Engineer: The target is ABC-three component system middle component 7, from Selenomonas: MRFPSKFTPYANSIFIYFPKILSLLNERDRTPAELIDELQIEAQELGDFISALNCLYALRQIDFNEKGMALHYVDKT

The starting nanobody, numbered sequentially along its chain, is: EVQLVESGGGLVQAGESLRLSCAASGSTSNILLMGWYRQPPGKQREGVAAILVTGSASYAESVKGRFAISKANAKNTVYLQMNSLRPEDTAVYYCKVQKFRSEYWGQGTQVTVSS

Analyst: Every structure here is computed rather than measured, as is every verdict on whether a mutation helps, harms or preserves binding.

Engineer: What does Q98K do in the binder's CDR3?

Analyst: It comes out level in the prediction, so the template stays. Glutamine and lysine both just graze the target's Leu46 and Ile50, which offer no partner for a new charge.

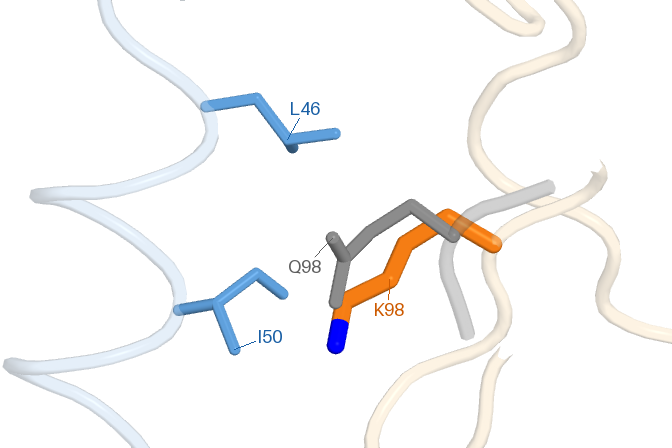
Q98K beside target Leu46 and Ile50, with the old side chain gray, the new one orange and target residues blue. The close-ups each come from a single predicted structure, whose polar contacts are dashed; the text follows the consensus of the predictions, so the two can differ.

Engineer: And L52V/A57I, in CDR2?

Analyst: That mutant comes out ahead in the prediction and becomes the template. The shorter Val52 keeps the target's Ala43 and Leu46 but lets go of Glu42, while Ile57 newly brushes Ala43. Hydrogen bonds appear from binder Ser56 to the Ala43 backbone, and from the binder's Phe100 backbone to target Asn54. The loop may seat better, though neither mutation can be credited alone.

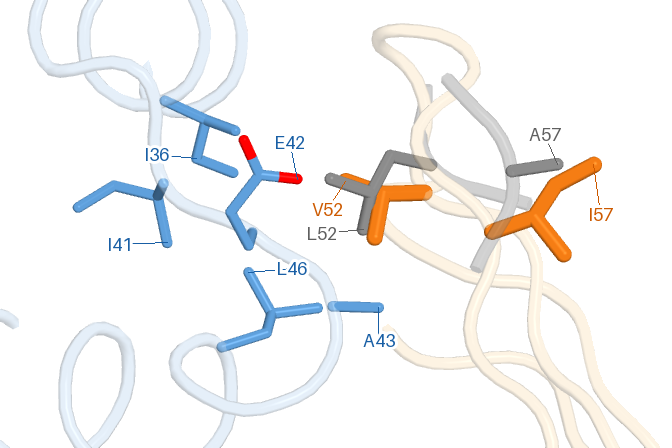
L52V/A57I near target Glu42, Ala43 and Leu46.

Engineer: What about L32T/L33P, in CDR1?

Analyst: It falls far behind in the prediction, with no reliable placement on the target. In the template, binder Leu32 lies against the target's Pro32, Ala33, Ile36 and Ile50, and binder Leu33 against Leu46. Threonine probably covers this nonpolar patch poorly, and proline may distort the loop.

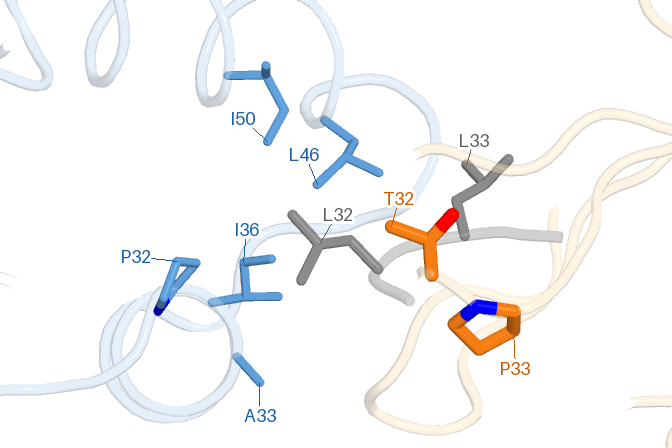
L32T/L33P laid onto the template's pose, near target Pro32, Ile36, Leu46 and Ile50.

Engineer: How does L32I/S58L fare?

Analyst: The prediction puts it behind. Binder Ile32 keeps the target's Pro32 and Ala33 but loses Ile36 and Ile50. In CDR2, Leu58 adds target Leu46 to serine's contact with Ala43. The binder also moves: its Thr54 gains a hydrogen bond to target Asp37, while its Ser56 loses one to Glu42. The extra nonpolar contact apparently fails to offset the rearrangement.

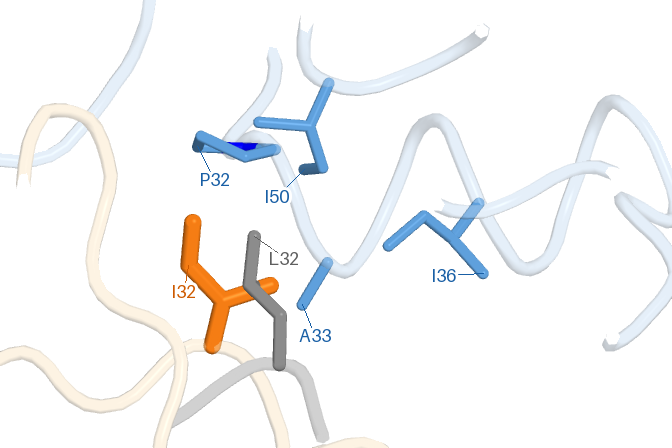
L32I beside target Pro32, Ala33, Ile36 and Ile50.

Engineer: What happens with V53F, in CDR2?

Analyst: It comes out far behind in the prediction. Binder Val53 rests on Ala33 in a target helix, and with phenylalanine no dependable complex emerges. The ring may be hard to accommodate among this template's other side chains.

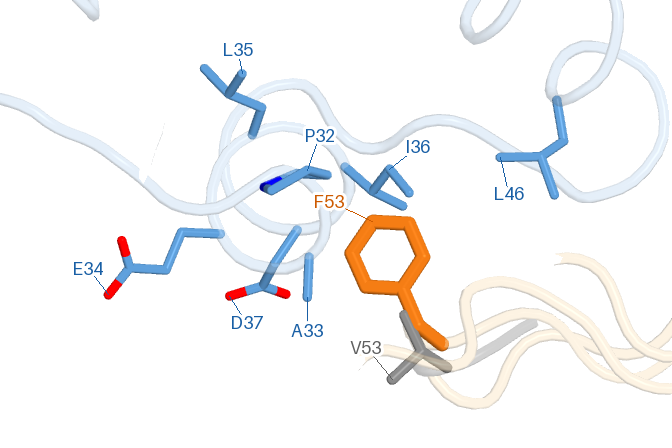
V53F laid onto the template's pose, near target Ala33, Ile36 and Asp37.

Engineer: And F100Q, in CDR3?

Analyst: Far behind in the prediction, with the binding arrangement left uncertain. Binder Phe100 nestles among the target's Pro32, Leu53, Asn54, Tyr57, Phe64 and Leu71. That pocket is largely hydrophobic, so a polar amide is probably a poor substitute for the ring.

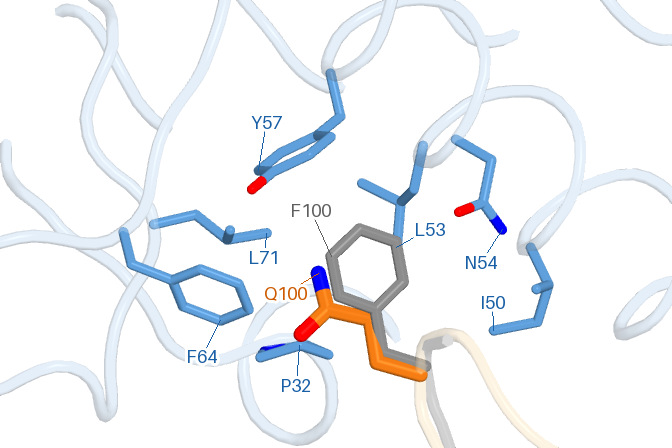
F100Q laid onto the template's pose, among target Leu53, Tyr57, Phe64 and Leu71.

Engineer: What does T54V do in CDR2?

Analyst: This mutant also lands far behind in the prediction and finds no convincing position. Binder Thr54 sits against the target's Ile36 and Asp37. Valine has nearly the same shape, which suggests that the hydroxyl matters, perhaps because it suits the neighboring acid better than a methyl does.

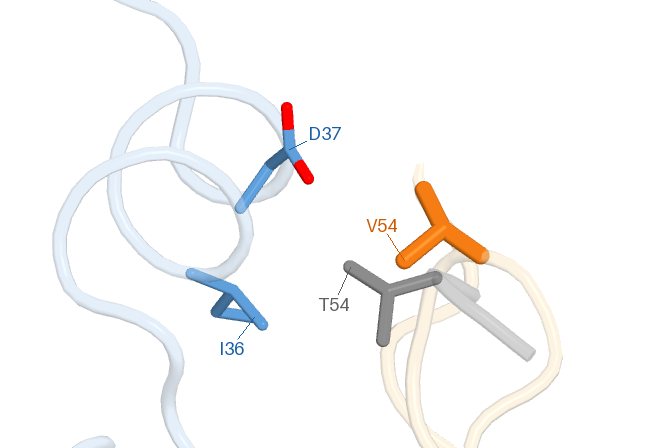
T54V laid onto the template's pose, beside target Ile36 and Asp37.

Engineer: How about L32I/F100L?

Analyst: It comes out behind in the prediction. Binder Ile32 trades the target's Ala33 for Leu46. Binder Leu100 keeps the backbone hydrogen bond to Asn54 and still meets Leu53, Phe64 and Leu71, but no longer reaches Pro32 or Tyr57. A less completely filled pocket is a plausible cause, although either mutation could contribute.

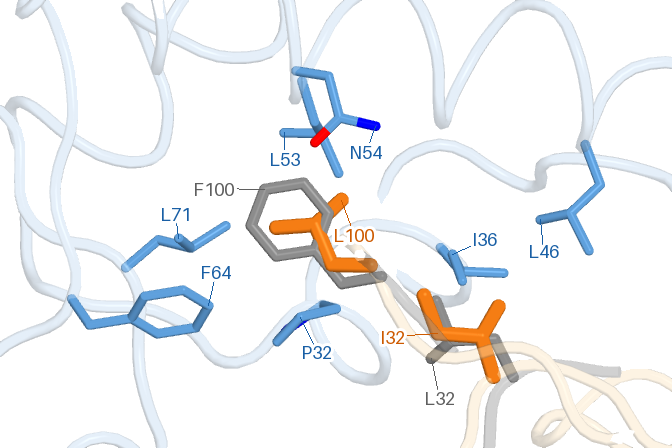
L32I/F100L near target Pro32, Ile36, Leu53, Phe64 and Leu71.

Engineer: Where does S56D/Q98A land?

Analyst: Far behind the template in the prediction. Binder Asp56 keeps serine's hydrogen bond to the target's Ala43 backbone but loses the one to Glu42, and the two acids may repel each other. Binder Ala98 skims target Ile50, much as glutamine does. Elsewhere, binder Leu32 loses target Ala33, and binder Phe100 loses target Pro32.

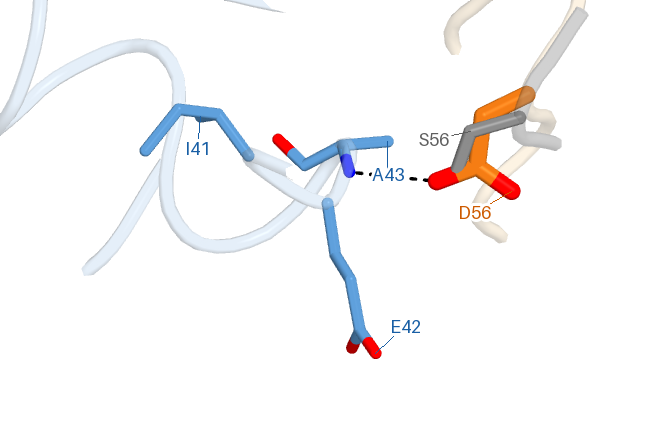
S56D beside target Ile41, Glu42 and Ala43.

Engineer: And S56Y/F100L?

Analyst: That pair comes out behind in the prediction. Binder Tyr56 leans on target Glu42 without serine's hydrogen bonds. Binder Leu100 keeps the target's Leu53, Phe64 and the hydrogen bond to Asn54, but gives up Pro32, Tyr57 and Leu71. The whole binder is displaced too, so the cause is hard to assign.

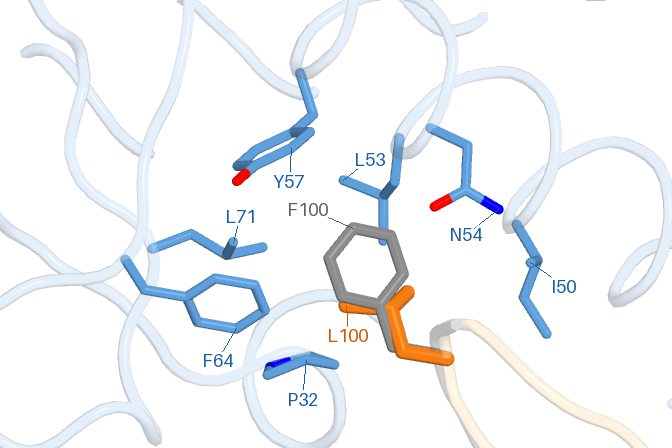
F100L among target Pro32, Leu53, Asn54, Tyr57, Phe64 and Leu71.

Engineer: What about L32Y/F100L?

Analyst: The prediction has it about even, and the template is kept. The binder repositions, with its Tyr32 covering the target's Pro32, Ala33 and Ile36, and its Leu100 meeting only Ile50 and Phe64. Hydrogen bonds to target Ala43 and Asn54 disappear. Tyrosine may compensate for the smaller residue at 100, but the contacts don't readily explain the tie.

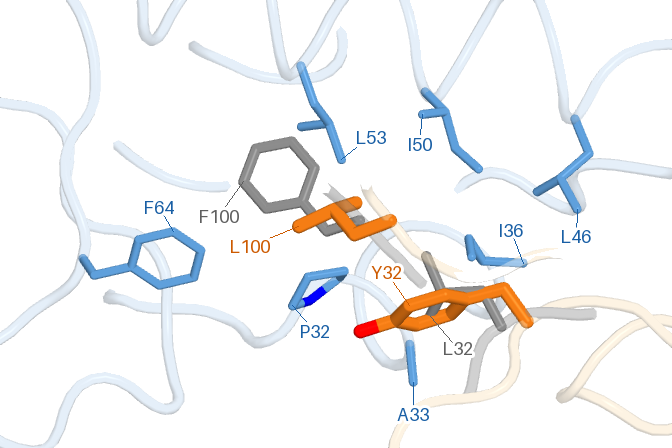
L32Y/F100L near target Pro32, Ala33, Ile36, Ile50 and Phe64.

Engineer: What does N30G/S56N do?

Analyst: It draws level in the prediction, leaving the template unchanged. In CDR1, Gly30 loses only asparagine's faint contact with target Met69. Binder Asn56 sits loosely by the target's Glu42 and Ala43, without serine's hydrogen bonds. Those bonds therefore seem dispensable, which makes charge a likelier problem for aspartate here.

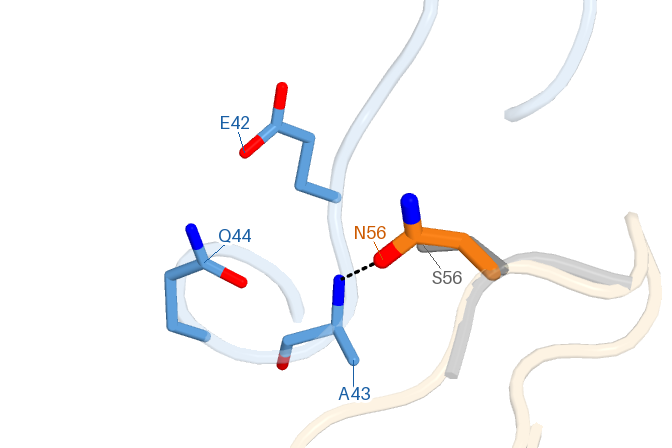
S56N beside target Glu42, Ala43 and Gln44.

Engineer: How does T54F/R101A come out?

Analyst: Far behind in the prediction, with no trustworthy complex. Binder position 54 puts a bulky ring where threonine meets the target's Ile36 and Asp37. In CDR3, alanine removes the Arg101 side chain, which hydrogen-bonds to target Asn54 and lies along Tyr57 and Phe64. Either could matter, though the valine result already marks 54 as sensitive.

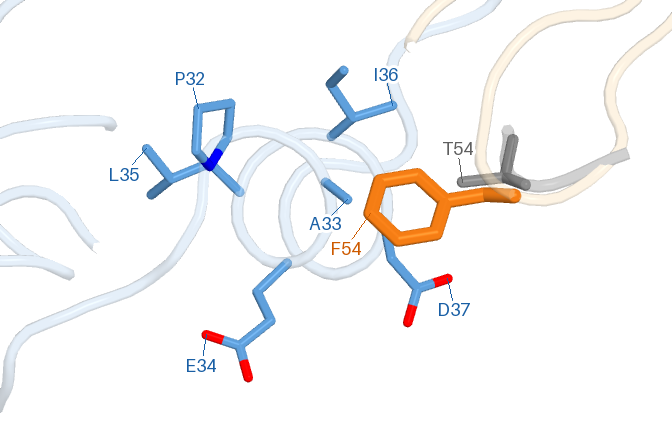
T54F laid onto the template's pose, near target Ala33, Ile36 and Asp37.

Engineer: And T54S/R101L?

Analyst: It comes out behind in the prediction. Binder Ser54 keeps a hydroxyl but only grazes the target's Ile36 and Ile41, so threonine's methyl may help it fit. Binder Leu101 retains target Tyr57 and Phe64, while the hydrogen bonds to Asn54 from binder positions 100 and 101 both vanish.

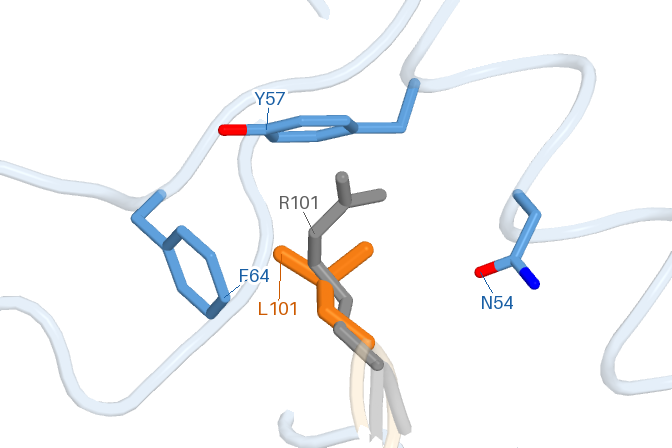
R101L beside target Asn54, Tyr57 and Phe64.

Engineer: What does R101P do?

Analyst: It moves ahead in the prediction and becomes the template. Binder Pro101 touches only target Phe64, giving up Tyr57, and those same hydrogen bonds to Asn54 are lost. The contacts don't explain the gain, but proline may stiffen CDR3 in a shape that presents Phe100 well. It also suggests that position 54 is the likelier trouble in the previous two mutants.

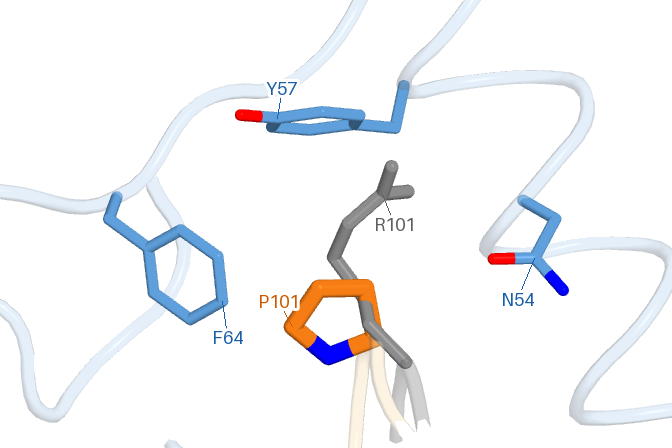
R101P beside target Asn54, Tyr57 and Phe64.

Engineer: How about L32W/A50M?

Analyst: The prediction places it far behind, without a credible docking. In the template, binder Leu32 rests on the target's Pro32, Ala33 and Ile36, and binder Ala50, in CDR2, just reaches Ala43. Both replacements are larger, so either may crowd the interface.

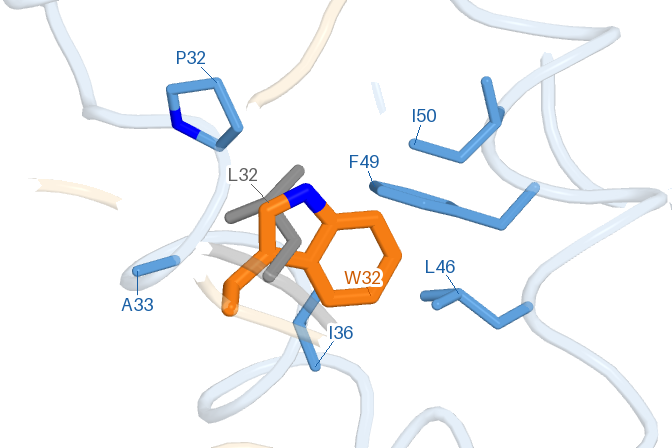
L32W laid onto the template's pose, near target Pro32, Ala33, Ile36 and Ile50.

Engineer: What happens with L33A/V53F?

Analyst: This mutant comes out ahead in the prediction and takes over as the template. Binder Ala33 retains only a light contact with target Leu46, while binder Phe53 spans the target's Ala33 and Ile36, where valine meets just Ile36. Binder Ser56 and Ser58 settle against target Glu42 and Gln44, and binder Thr54 eases away from Asp37.

Engineer: Why does V53F behave so differently on its own?

Analyst: Trimming binder Leu33 may make room for the ring or let the loops adjust around it. This mutant also carries Pro101, which the earlier one lacks, so L33A can't be singled out.

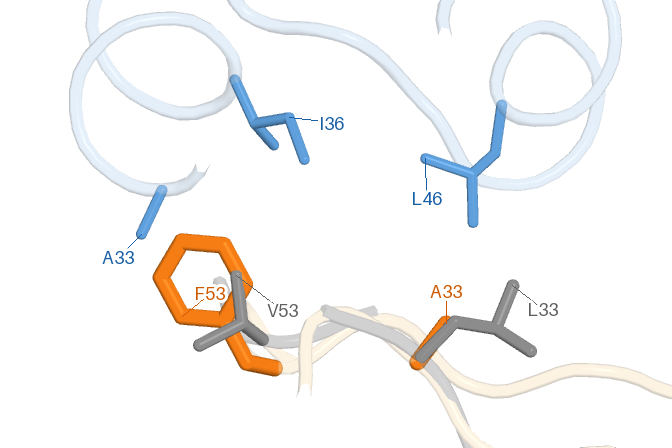
L33A/V53F beside target Ala33, Ile36 and Leu46.

Engineer: And F53S/T54G?

Analyst: It drops far behind in the prediction. Binder Ser53 only brushes target Ile36, and Gly54 loses threonine's light contacts with Ile36 and Asp37. CDR2 gains some contact with the target's Leu46 and Ala43 but loses Gln44. Uncovering the nonpolar helix face probably costs more, and glycine may also loosen the loop.

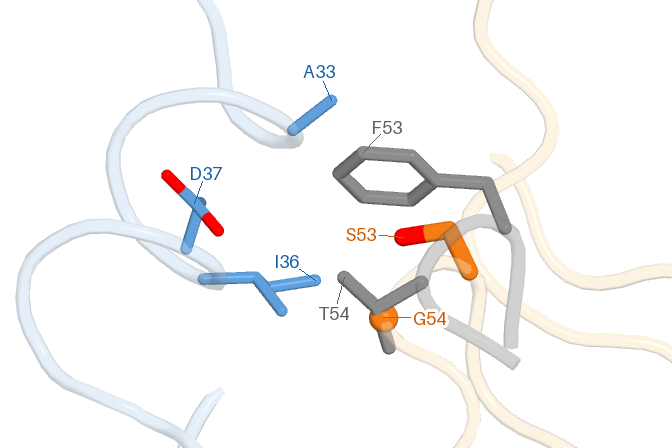
F53S/T54G beside target Ala33, Ile36 and Asp37.

Engineer: Which design is best overall?

Analyst: The one carrying L33A/L52V/V53F/A57I/R101P. It comes out far ahead of the start in the prediction, with a confidently modelled interface: EVQLVESGGGLVQAGESLRLSCAASGSTSNILAMGWYRQPPGKQREGVAAIVFTGSISYAESVKGRFAISKANAKNTVYLQMNSLRPEDTAVYYCKVQKFPSEYWGQGTQVTVSS

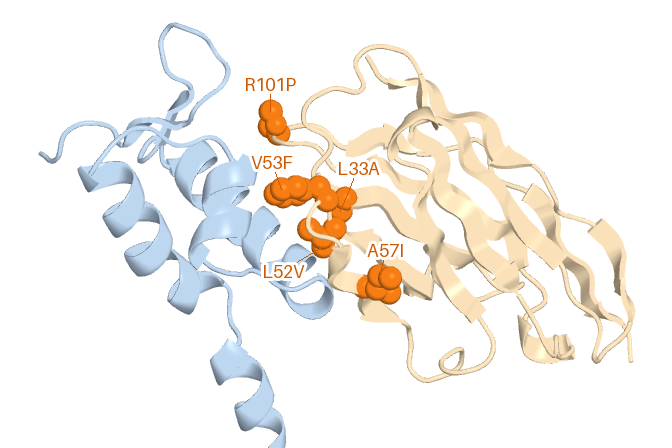
The final complex, with the target pale blue, the binder pale orange and side chains that differ from the start as orange spheres.

Engineer: So what does this target want from a binder?

Analyst: The predictions favor hydrophobic cover in two places. Binder Phe100 fills the pocket around the target's Leu53, Tyr57, Phe64 and Leu71, with proline favored next door at 101. Binder Leu32 and Phe53 cover the helix face at target Ala33 and Ile36, though that ring succeeds only alongside the binder's Ala33 and Pro101.

Around the target's Glu42, Ala43 and Gln44, they favor the binder's compact Val52, introduced with Ile57, and small neutral residues such as Ser56 and Ser58. Threonine is preferred at binder position 54 despite its light final contacts, while 98 accepts glutamine or lysine.

They argue against a polar side chain at binder position 100, valine at 54 and, less certainly, an acid at 56 or added bulk at 32 and 50 together. Overall, nonpolar fit appears to count for more than any particular hydrogen bond.